# Reading a minibinder interface on a DUF3644 protein

The target is a DUF3644 domain-containing protein from Actinomycetes: MPRESYNVRILRSKAIASLRTGVAAFNGLDDDARTTTVLLHLQHAFEMLLKAILEAKKDAGVFDKRTQKSISLERAINRCQQIGAVKLTDEEAGVIRHLDAMRDAEQHWHLVVDEGLLYHNARTAVTLFDDLLQRVFSENLSDHIPK

The starting design is a 66-residue minibinder: MTLKEYISLLFELIAKGDLEGLEEIVDYFKEDISKNGDEDEARDRKRFFDSLFYSAKYYIKYVKKR

Computed backbone of the complex, before any changes:
């Protein structure tokens, strides 16, 4: 197995850390920041994971040298759908897009996210994150986060 | 129907695993918001419910059965 780059390791580590933070917030005290914290960290976890995946697959679009910024979440999703070794499905892309749409809706529409909607996002995020981690990096989420 | 009422109905259908009902309600809501809002707001809300539908399909297929 070729040794993965430092960037891939850092991005994957940041993704896992964000997922842990989001899950801990979901299981923690129900305070004013809980919903926001869960949505922000779950969305960020996927942003970092998809960038790690693209970097690991040596996708040239991960970093936009013109802006000196990494690829946007939507572009990362679209590229992961096109890479045969990843082949992110429409449903999988939908999970990630919905996390971002929920975060945006809470911030801009002031949507009150009920427990059912939050539970849905937390459960789908954990399941998909684990599947992608296994599919691309041959790792198990259980080695990092209890279920 | 209000946004809150649509969301509540969608969760009832997600709990039942009723993909056909989910698709019908999402389609109804997307059409409803096209009639009643400015074009940019309607686009944002359509994306919200479209992504919710695909996320619900994933949940029913891979999460709910566990």
């Amino acid at each position: 197995m070729p040794r993965e780059s430092y960037n891939v390791r850092i991005l994957r580590s940041k993704a896992i850390a964000s997922l842990r933070t989001g899950v801990a917030a979901f299981n923690g005290l129900d305070d004013d920041a809980r919903t926001t914290t869960v949505l922000l960290h779950l969305q960020h976890a996927f942003e970092m994971l998809l960038k790690a995946i693209l970097e690991a697959k040596k996708d040239a679009g991960v970093f936009d040298k013109r802006t000196q910024k990494s690829i946007s979440l939507e572009r990362a999703i679209n590229r992961c759908q096109q890479i045969g070794a990843v082949k992110l499905t429409d449903e999988e892309a939908g999970v990630i897009r919905h996390l971002d749409a929920m975060r945006d809706a809470e911030q801009h529409w002031h949507l009150v996210v009920d427990e059912g909607l939050l539970y849905h996002n937390a459960r789908t995020a954990v399941t998909l994150f684990d599947d992608l981690l296994q599919r691309v990096f041959s790792e198990n989420l259980s080695d990092h986060i209890p279920k | 129907m209000t946004l809150k009422e649509y969301i509540s109905l969608l969760f009832e259908l997600i709990a039942k695993g009723d993909l056909e009902g989910l698709e019908e309600i999402v389609d109804y809501f997307k059409e409803d918001i096209s009639k009643n809002g400015d074009e940019d707001e309607a686009r944002d809300r359509k994306r919200f419910f479209d992504s919710l539908f695909y996320s619900a399909k994933y949940y029913i297929k891979y999460v709910k059965k566990r």

The site is mostly helical. It runs from the target's acidic D90, E91 and E92, past V95, H98, A101 and M102, to W109 and the loop residue L111, and takes in a neighbouring stretch from G116 to D131. The binder covers it with helix 3, helped by helix 1.

All structures and outcomes here are computed, and none has been confirmed by experiment. Each candidate carries mutations in the binder and is compared with the reference, the best design so far.

## 1. L3F/K4Q/S51T

The binder's L3 rests on the target's W109, K4 has no steady partner, and S51 lies against the target's R97 and H98, hydrogen-bonding to the latter. Is L3F/K4Q/S51T predicted to improve on the reference?

No, the two are roughly equal, and the starting design stays. F3 shifts to the target's L111, and Q4 hydrogen-bonds to its V112 backbone. T51 keeps serine's contacts, probably because it also carries a hydroxyl.

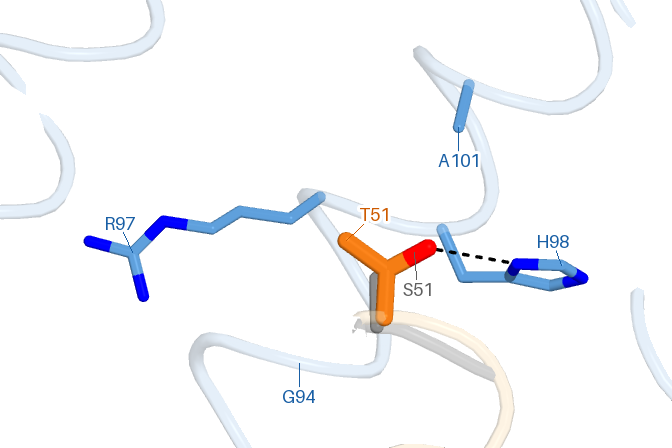
S51T beside the target's R97 and H98, with the old side chain gray, the new one orange and target residues blue. Dashes in these pictures mark polar contacts in a single prediction; the text goes by what most predictions agree on, which may be fewer bonds.

## 2. F48M/L52A/S55K

The binder's F48 nestles among the target's H98, A101, M102, A105, W109 and L111. L52 touches the target's H98, while S55 meets V95 and H98 and hydrogen-bonds to H120. Is F48M/L52A/S55K neutral for predicted binding?

No, it is highly detrimental, and no reliable complex emerges. Losing nonpolar bulk while forcing a long, charged lysine into a close-fitting position could each contribute.

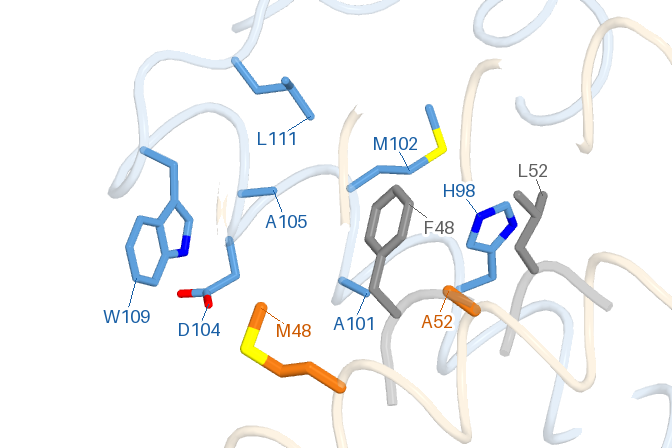
F48M and L52A with the target's H98, M102 and W109.

## 3. F11H/S55A/Y59D

The binder's F11 lies on the target's G116, S55 hydrogen-bonds to H120, and Y59 covers H120 and T124. Does F11H/S55A/Y59D raise predicted binding?

It doesn't; it lowers it. H11 reaches the target's L117, A55 retains only V95, and D59 takes over the hydrogen bond to H120. That bond may be poor compensation for losing an aromatic ring and serine's hydroxyl.

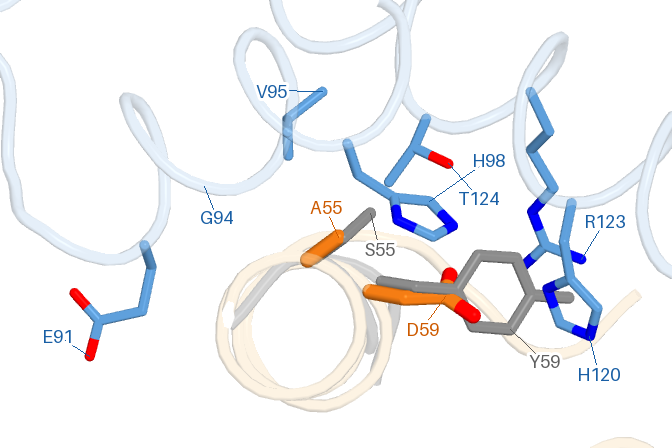
S55A and Y59D near the target's V95, H120 and T124.

## 4. I7A/F11V/Y54E

The binder's I7 and F11 touch the target's L111 and G116 respectively, and Y54 lies across its D90 and E91. What does I7A/F11V/Y54E do to expected affinity?

It lowers it sharply, leaving the binder's placement uncertain. Helix 1 loses nonpolar surface, and E54 would bring a negative charge beside acidic target residues. Either could be responsible.

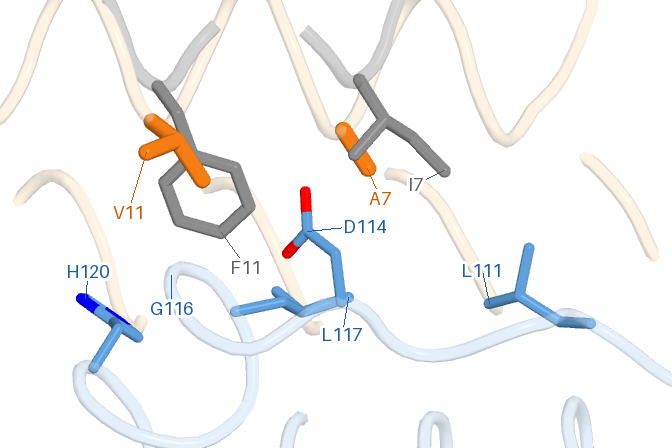
F11V and I7A laid onto the reference pose, near the target's L111, G116 and L117.

## 5. L3F/K4Q

The binder's L3 touches the target's W109 and K4 is unengaged, as in candidate 1, but here S51 is left alone. Does predicted binding drop with L3F/K4Q?

No, it holds steady. F3 again moves to the target's L111, while Q4 touches V112 and hydrogen-bonds to its backbone. The match with candidate 1 suggests that S51T makes little difference in this setting.

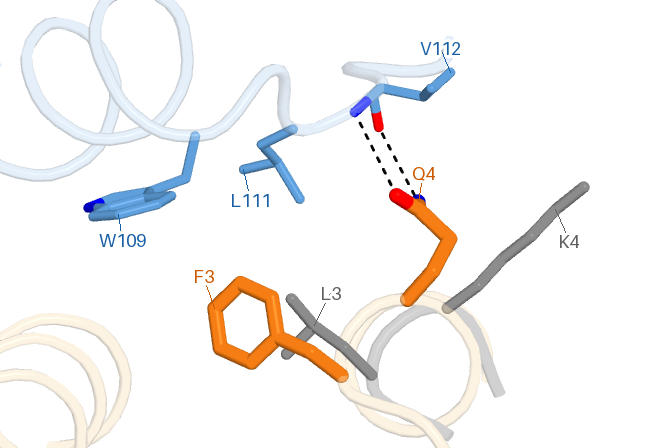
L3F and K4Q by the target's W109, L111 and V112.

## 6. L52T/Y58K/Y59S

The binder's Y58 sits among the target's E91, E92, V95, T124, T127 and L128, and hydrogen-bonds to the L128 backbone. L52 touches the target's H98, and Y59 its H120 and T124. Is L52T/Y58K/Y59S a predicted improvement?

No, it is a long step backward, with no dependable pose. Lysine might seem suited to the nearby glutamates, but it probably cannot replace a ring against valine and leucine. The other mutations also remove packing surface.

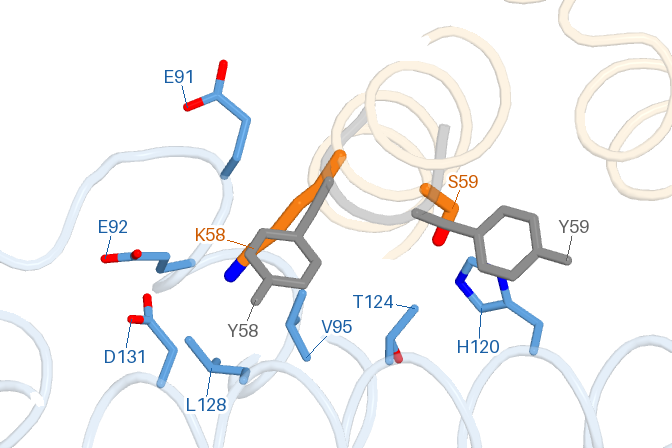
Y58K and Y59S laid onto the reference pose, near the target's E91, H120 and L128.

## 7. S51M/Y59Q/V63D

The binder's S51 hydrogen-bonds to the target's H98, Y59 covers H120 and T124, and V63 rests on R123, T124 and T127. Is S51M/Y59Q/V63D neutral for modelled binding?

No, it is detrimental. M51 keeps the packing but loses the hydrogen bond, Q59 leaves the target's H120, and D63 forms a salt bridge with R123. The binder's L3 also parts from the target's W109, and F48 from A105. The new charge pair apparently cannot cover these losses.

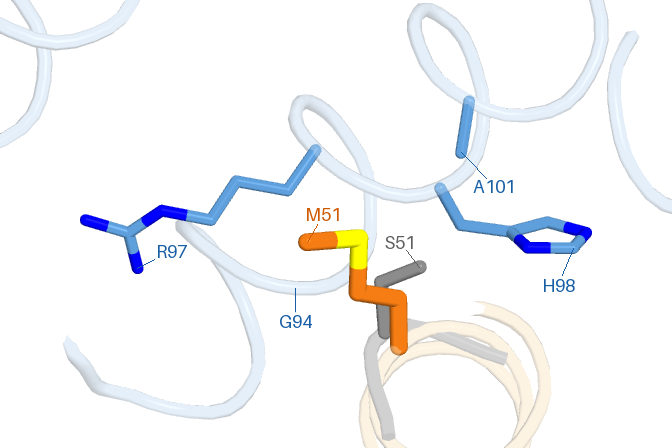
S51M next to the target's R97 and H98.

## 8. F48L/A56L/Y58W

The binder's F48 spans the target's patch from H98 to L111, A56 only grazes H120, and Y58 combines broad packing with a hydrogen bond to the L128 backbone. Does F48L/A56L/Y58W raise predicted binding?

It doesn't; it lowers it. L56 now presses on the target's H120, but L48 reaches only A101 and M102. W58 keeps tyrosine's neighbours without its hydrogen bond. Nonpolar character alone seems insufficient, and shape and hydroxyl placement may matter too.

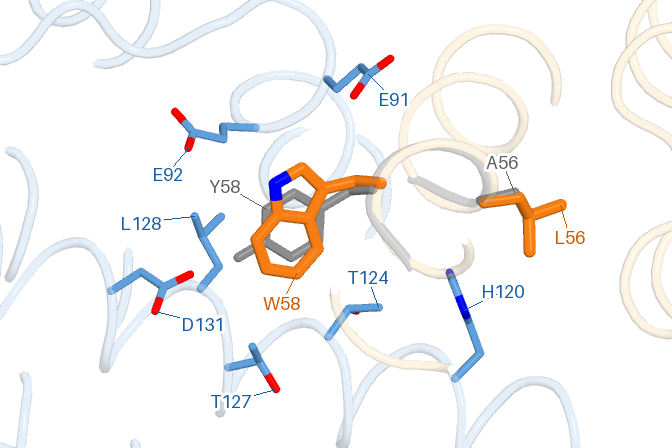
Y58W and A56L with the target's E91, H120 and L128.

## 9. L3M/Y58H

The binder's L3 leans on the target's W109, and Y58 reaches between V95 and T124 to the L128 backbone. What does L3M/Y58H do to predicted affinity?

It lowers it greatly, and the complex cannot be placed with confidence. Since position 3 has tolerated phenylalanine, suspicion falls mainly on histidine, which is shorter and more polar than tyrosine.

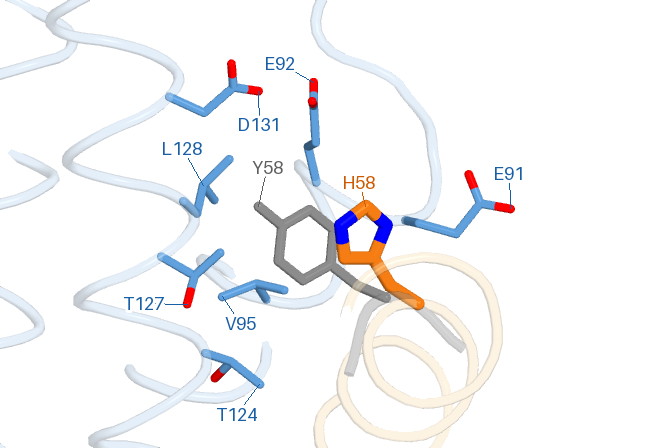
Y58H laid onto the reference pose, among the target's V95, T124 and L128.

## 10. L3Q/F48M/A56H

The binder's L3 and F48 share the target's W109, with F48 extending to H98, A101, M102, A105 and L111. A56 brushes the target's H120. Does modelled binding drop with L3Q/F48M/A56H?

Yes, steeply. Q3 and M48 touch only the target's L111, and H56 still hardly meets H120. The binder's S55 also loses its hydrogen bond to that histidine. Flexible methionine appears unable to fill the patch as a flat ring does.

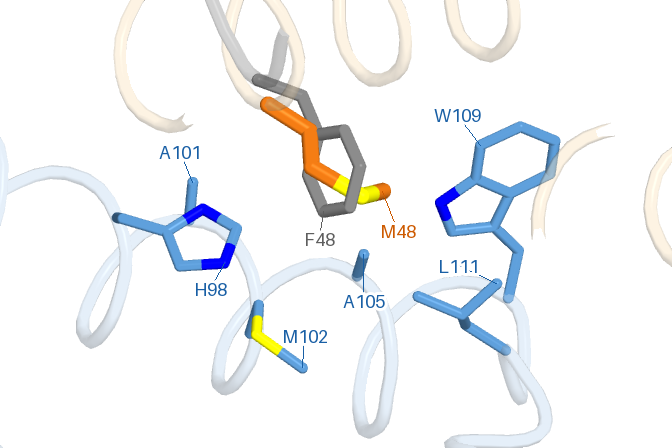
F48M with the target's A101, M102, W109 and L111.

## 11. D44T/Y58I/R66G

The binder's D44 skims the target's W109, R66 has no lasting contact, and Y58 is surrounded by E91, E92, V95, T124, T127 and L128. Is D44T/Y58I/R66G predicted to beat the reference?

No, it falls far behind and yields no trustworthy pose. Y58I is the likeliest cause, since the other positions contribute little contact and isoleucine has neither tyrosine's reach nor its hydroxyl.

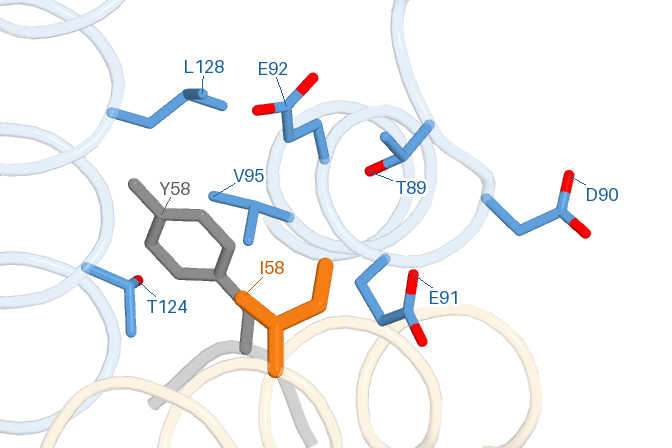
Y58I laid onto the reference pose, near the target's E91, V95 and L128.

## 12. Y54F/K57H/K61Y

The binder's Y54 rests on the target's D90 and E91, while K57 and K61 both form salt bridges with E91. Is Y54F/K57H/K61Y neutral for expected binding?

No, it is severely detrimental, and the binding mode becomes uncertain. Removing both positive charges plausibly leaves the acidic patch without a partner, though the loss of Y54's hydroxyl may also count.

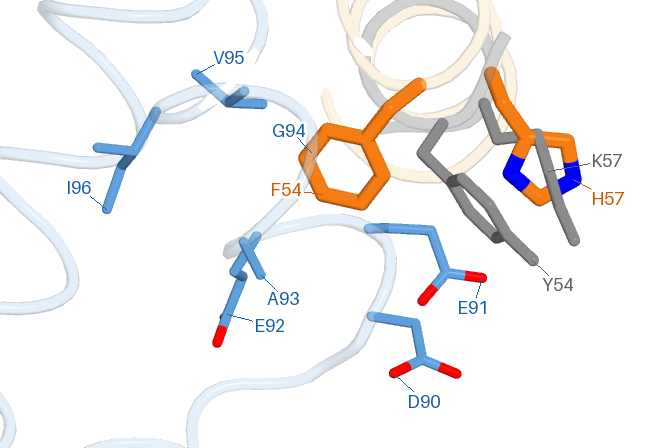
Y54F and K57H laid onto the reference pose, beside the target's D90 and E91.

## 13. V63T/R66K

The binder's V63 contacts the target's R123, T124 and T127, and the terminal R66 is free. Does V63T/R66K raise predicted binding?

It doesn't; binding is about flat. Neither new residue holds a steady contact, although the binder's Y59 picks up the target's R123 and D44 settles on W109. The packing of V63 seems dispensable.

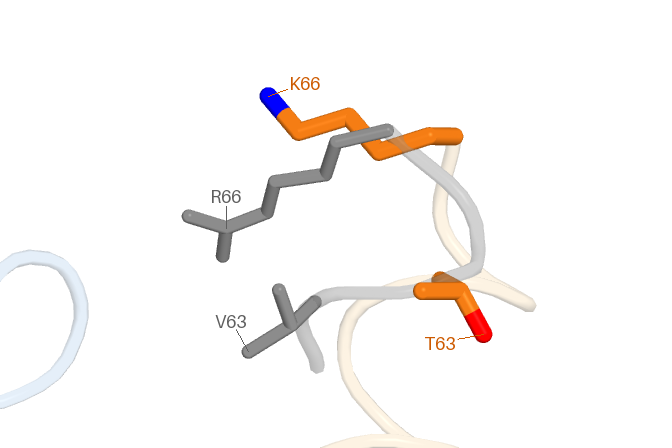
V63T and R66K, with the old binder laid onto the new pose and no target residue close enough to draw.

## 14. S51T/Y62V

The binder's S51 meets the target's R97 and hydrogen-bonds to H98, while Y62 only brushes T127. What does S51T/Y62V do to predicted affinity?

It raises it, and this candidate becomes the reference. T51 keeps serine's contacts, and V62 just grazes the target's T127 and D131. Elsewhere, the binder's F48 backbone hydrogen-bonds to the target's H98, and D131 gains a hydrogen bond from Y58 and a salt bridge from R66. As S51T looked neutral earlier, removing the bulky Y62 may let the helix settle, but Y62V is never tested alone.

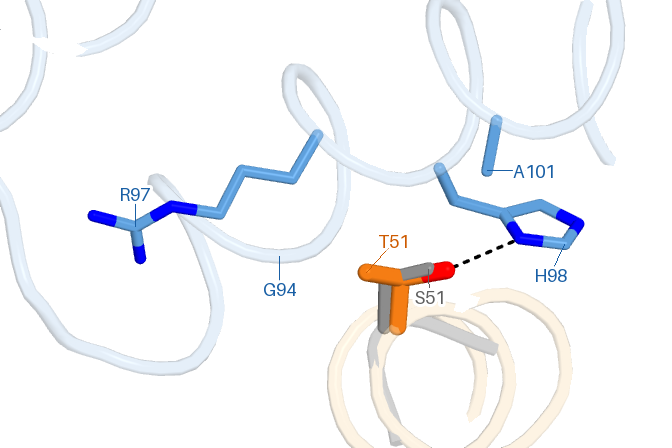
S51T with the target's G94, R97, H98 and A101.

## 15. L3F/K4Q

In the reference, which now carries S51T/Y62V, L3 touches the target's W109 and L111, and K4 remains unpaired. Does predicted binding drop with L3F/K4Q here?

No, it holds steady, so the pair is not adopted. F3 keeps only the target's L111, Q4 skims L111 and V112, and the binder's F48 loses its backbone hydrogen bond. This end of helix 1 seems forgiving.

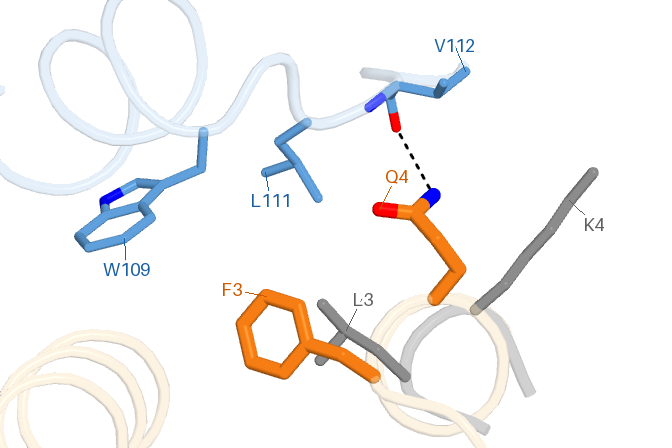
L3F and K4Q near the target's W109, L111 and V112.

## 16. I7K/F11A/K61M

The binder's I7 now lightly touches the target's L111 and L117, F11 covers G116, L117 and H120, and K61 pairs with E91. Is I7K/F11A/K61M a predicted improvement?

No, it is a step backward. K7 lies along both leucines and hydrogen-bonds to the target's V112 backbone, but A11 no longer reaches H120 and M61 cannot form the salt bridge. The binder's Y58 also loses its bond to the target's L128. These losses seem to outweigh the new contacts.

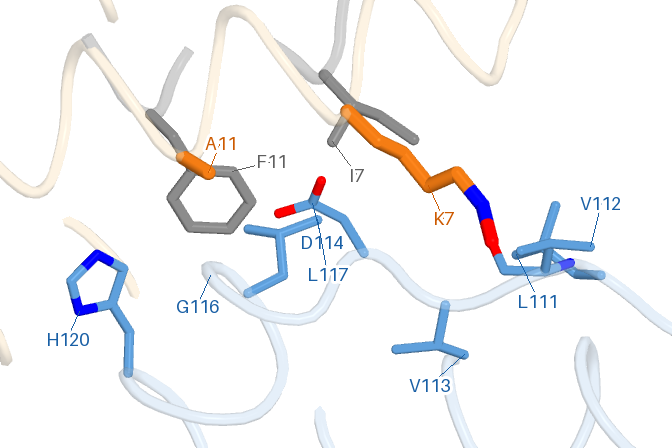
F11A and I7K beside the target's L111, V112, L117 and H120.

## 17. A15Q/R45K/L52M

The binder's A15 has no steady partner, R45 rests on the target's W109, and L52 touches H98 and hydrogen-bonds to it through the backbone. Is A15Q/R45K/L52M neutral for modelled binding?

No, it is beneficial, and all three mutations join the reference. Q15 stays free, while K45 and M52 keep their predecessors' contacts. The binder's I7 regains the target's L111, but S55 loses its hydrogen bond to H120, and Y58 and Y59 give up some packing. The contacts do not explain the gain.

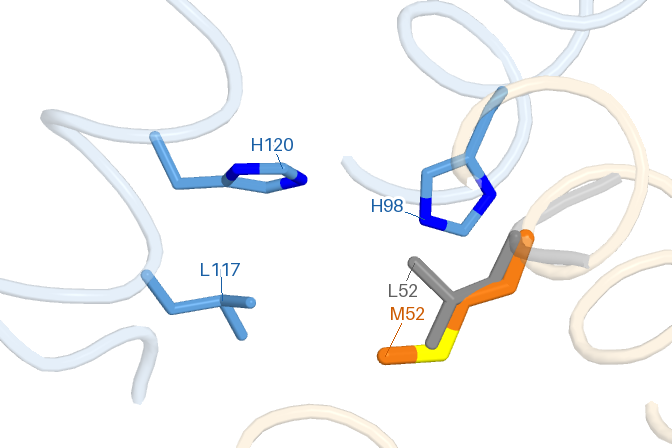
L52M near the target's H98, L117 and H120.

## 18. Y54F/S55F/Y58F

The binder's Y54 lies on the target's D90 and E91, S55 fits against V95 and H98, and Y58 still hydrogen-bonds to the L128 backbone. Does Y54F/S55F/Y58F raise predicted binding?

It doesn't; it lowers it substantially. F54 adds the target's G94, and F55 spreads to H120, N121 and T124, but F58 loses E91 and the hydrogen bond. More contact need not mean a better fit: F55 may crowd the interface, and the missing hydroxyls may cost more than the added ring repays.

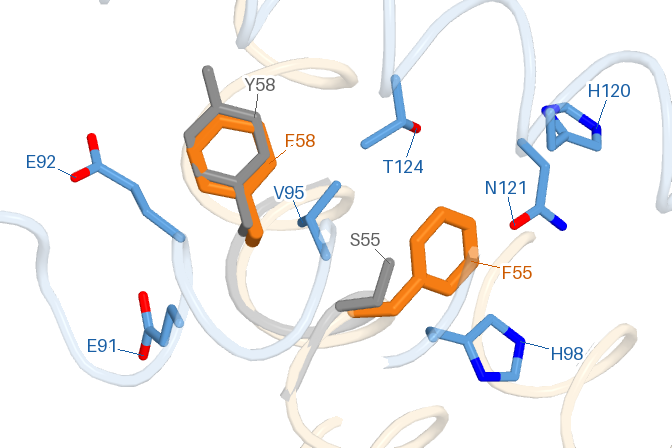
Y58F and S55F among the target's V95, H98, H120 and T124.

## 19. F48K/Y54L/R66K

The binder's F48 fills the patch around the target's A101, M102 and W109, Y54 covers D90 and E91, and R66 grazes T127. What does F48K/Y54L/R66K do to expected affinity?

It lowers it heavily. L54 and K66 both touch the target, but K48 has no steady contact, and the binder's L3 and K45 let go of the target's W109. A charged side chain probably cannot settle on this largely nonpolar surface.

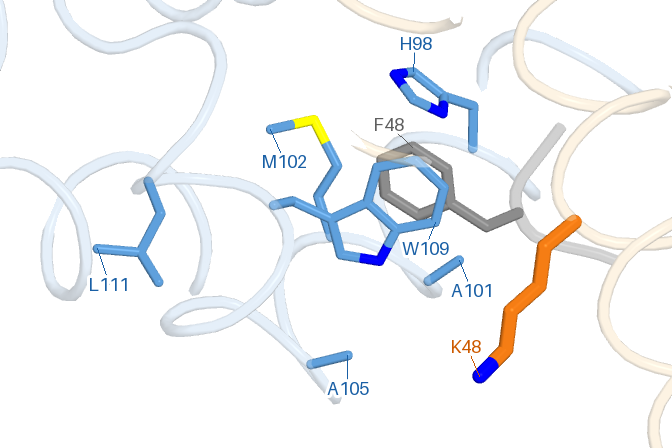
F48K with the target's A101, M102, W109 and L111.

## What the target wants

The best design is candidate 17, which carries A15Q/R45K/S51T/L52M/Y62V. Its interface is predicted with confidence, and it ranks far above the start.

Its sequence is: MTLKEYISLLFELIQKGDLEGLEEIVDYFKEDISKNGDEDEARDKKRFFDTMFYSAKYYIKVVKKR

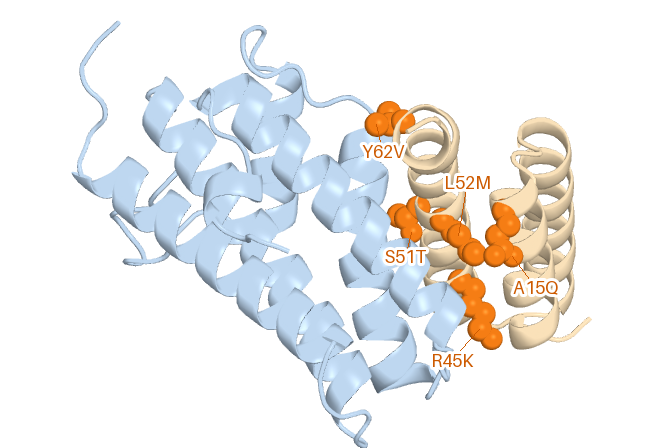
The final complex, with the target pale blue, the binder pale orange and side chains that differ from the start as orange spheres.

The predictions favor two aromatic anchors on the binder's helix 3. F48 covers the target's nonpolar patch from H98 to L111, while Y58 fits against V95 and T124 and hydrogen-bonds to the L128 backbone. Every candidate replacing either fares worse, although each carries other mutations too.

Between the anchors, the predictions favor serine or threonine at 51 and methionine or leucine at 52, both facing the target's H98, with a small serine at 55. The acidic patch around the target's E91 appears to suit the binder's Y54, K57 and K61. The rings of F11 and Y59 beside the target's H120 also seem worth keeping. Binder positions 3, 4, 63 and 66 allow some variation, and the best design has valine in place of tyrosine at 62.

The results argue against shrinking or charging the anchors, putting bulk at 55, stripping the positive charges that face the target's E91, or giving up established packing for a new hydrogen bond or salt bridge.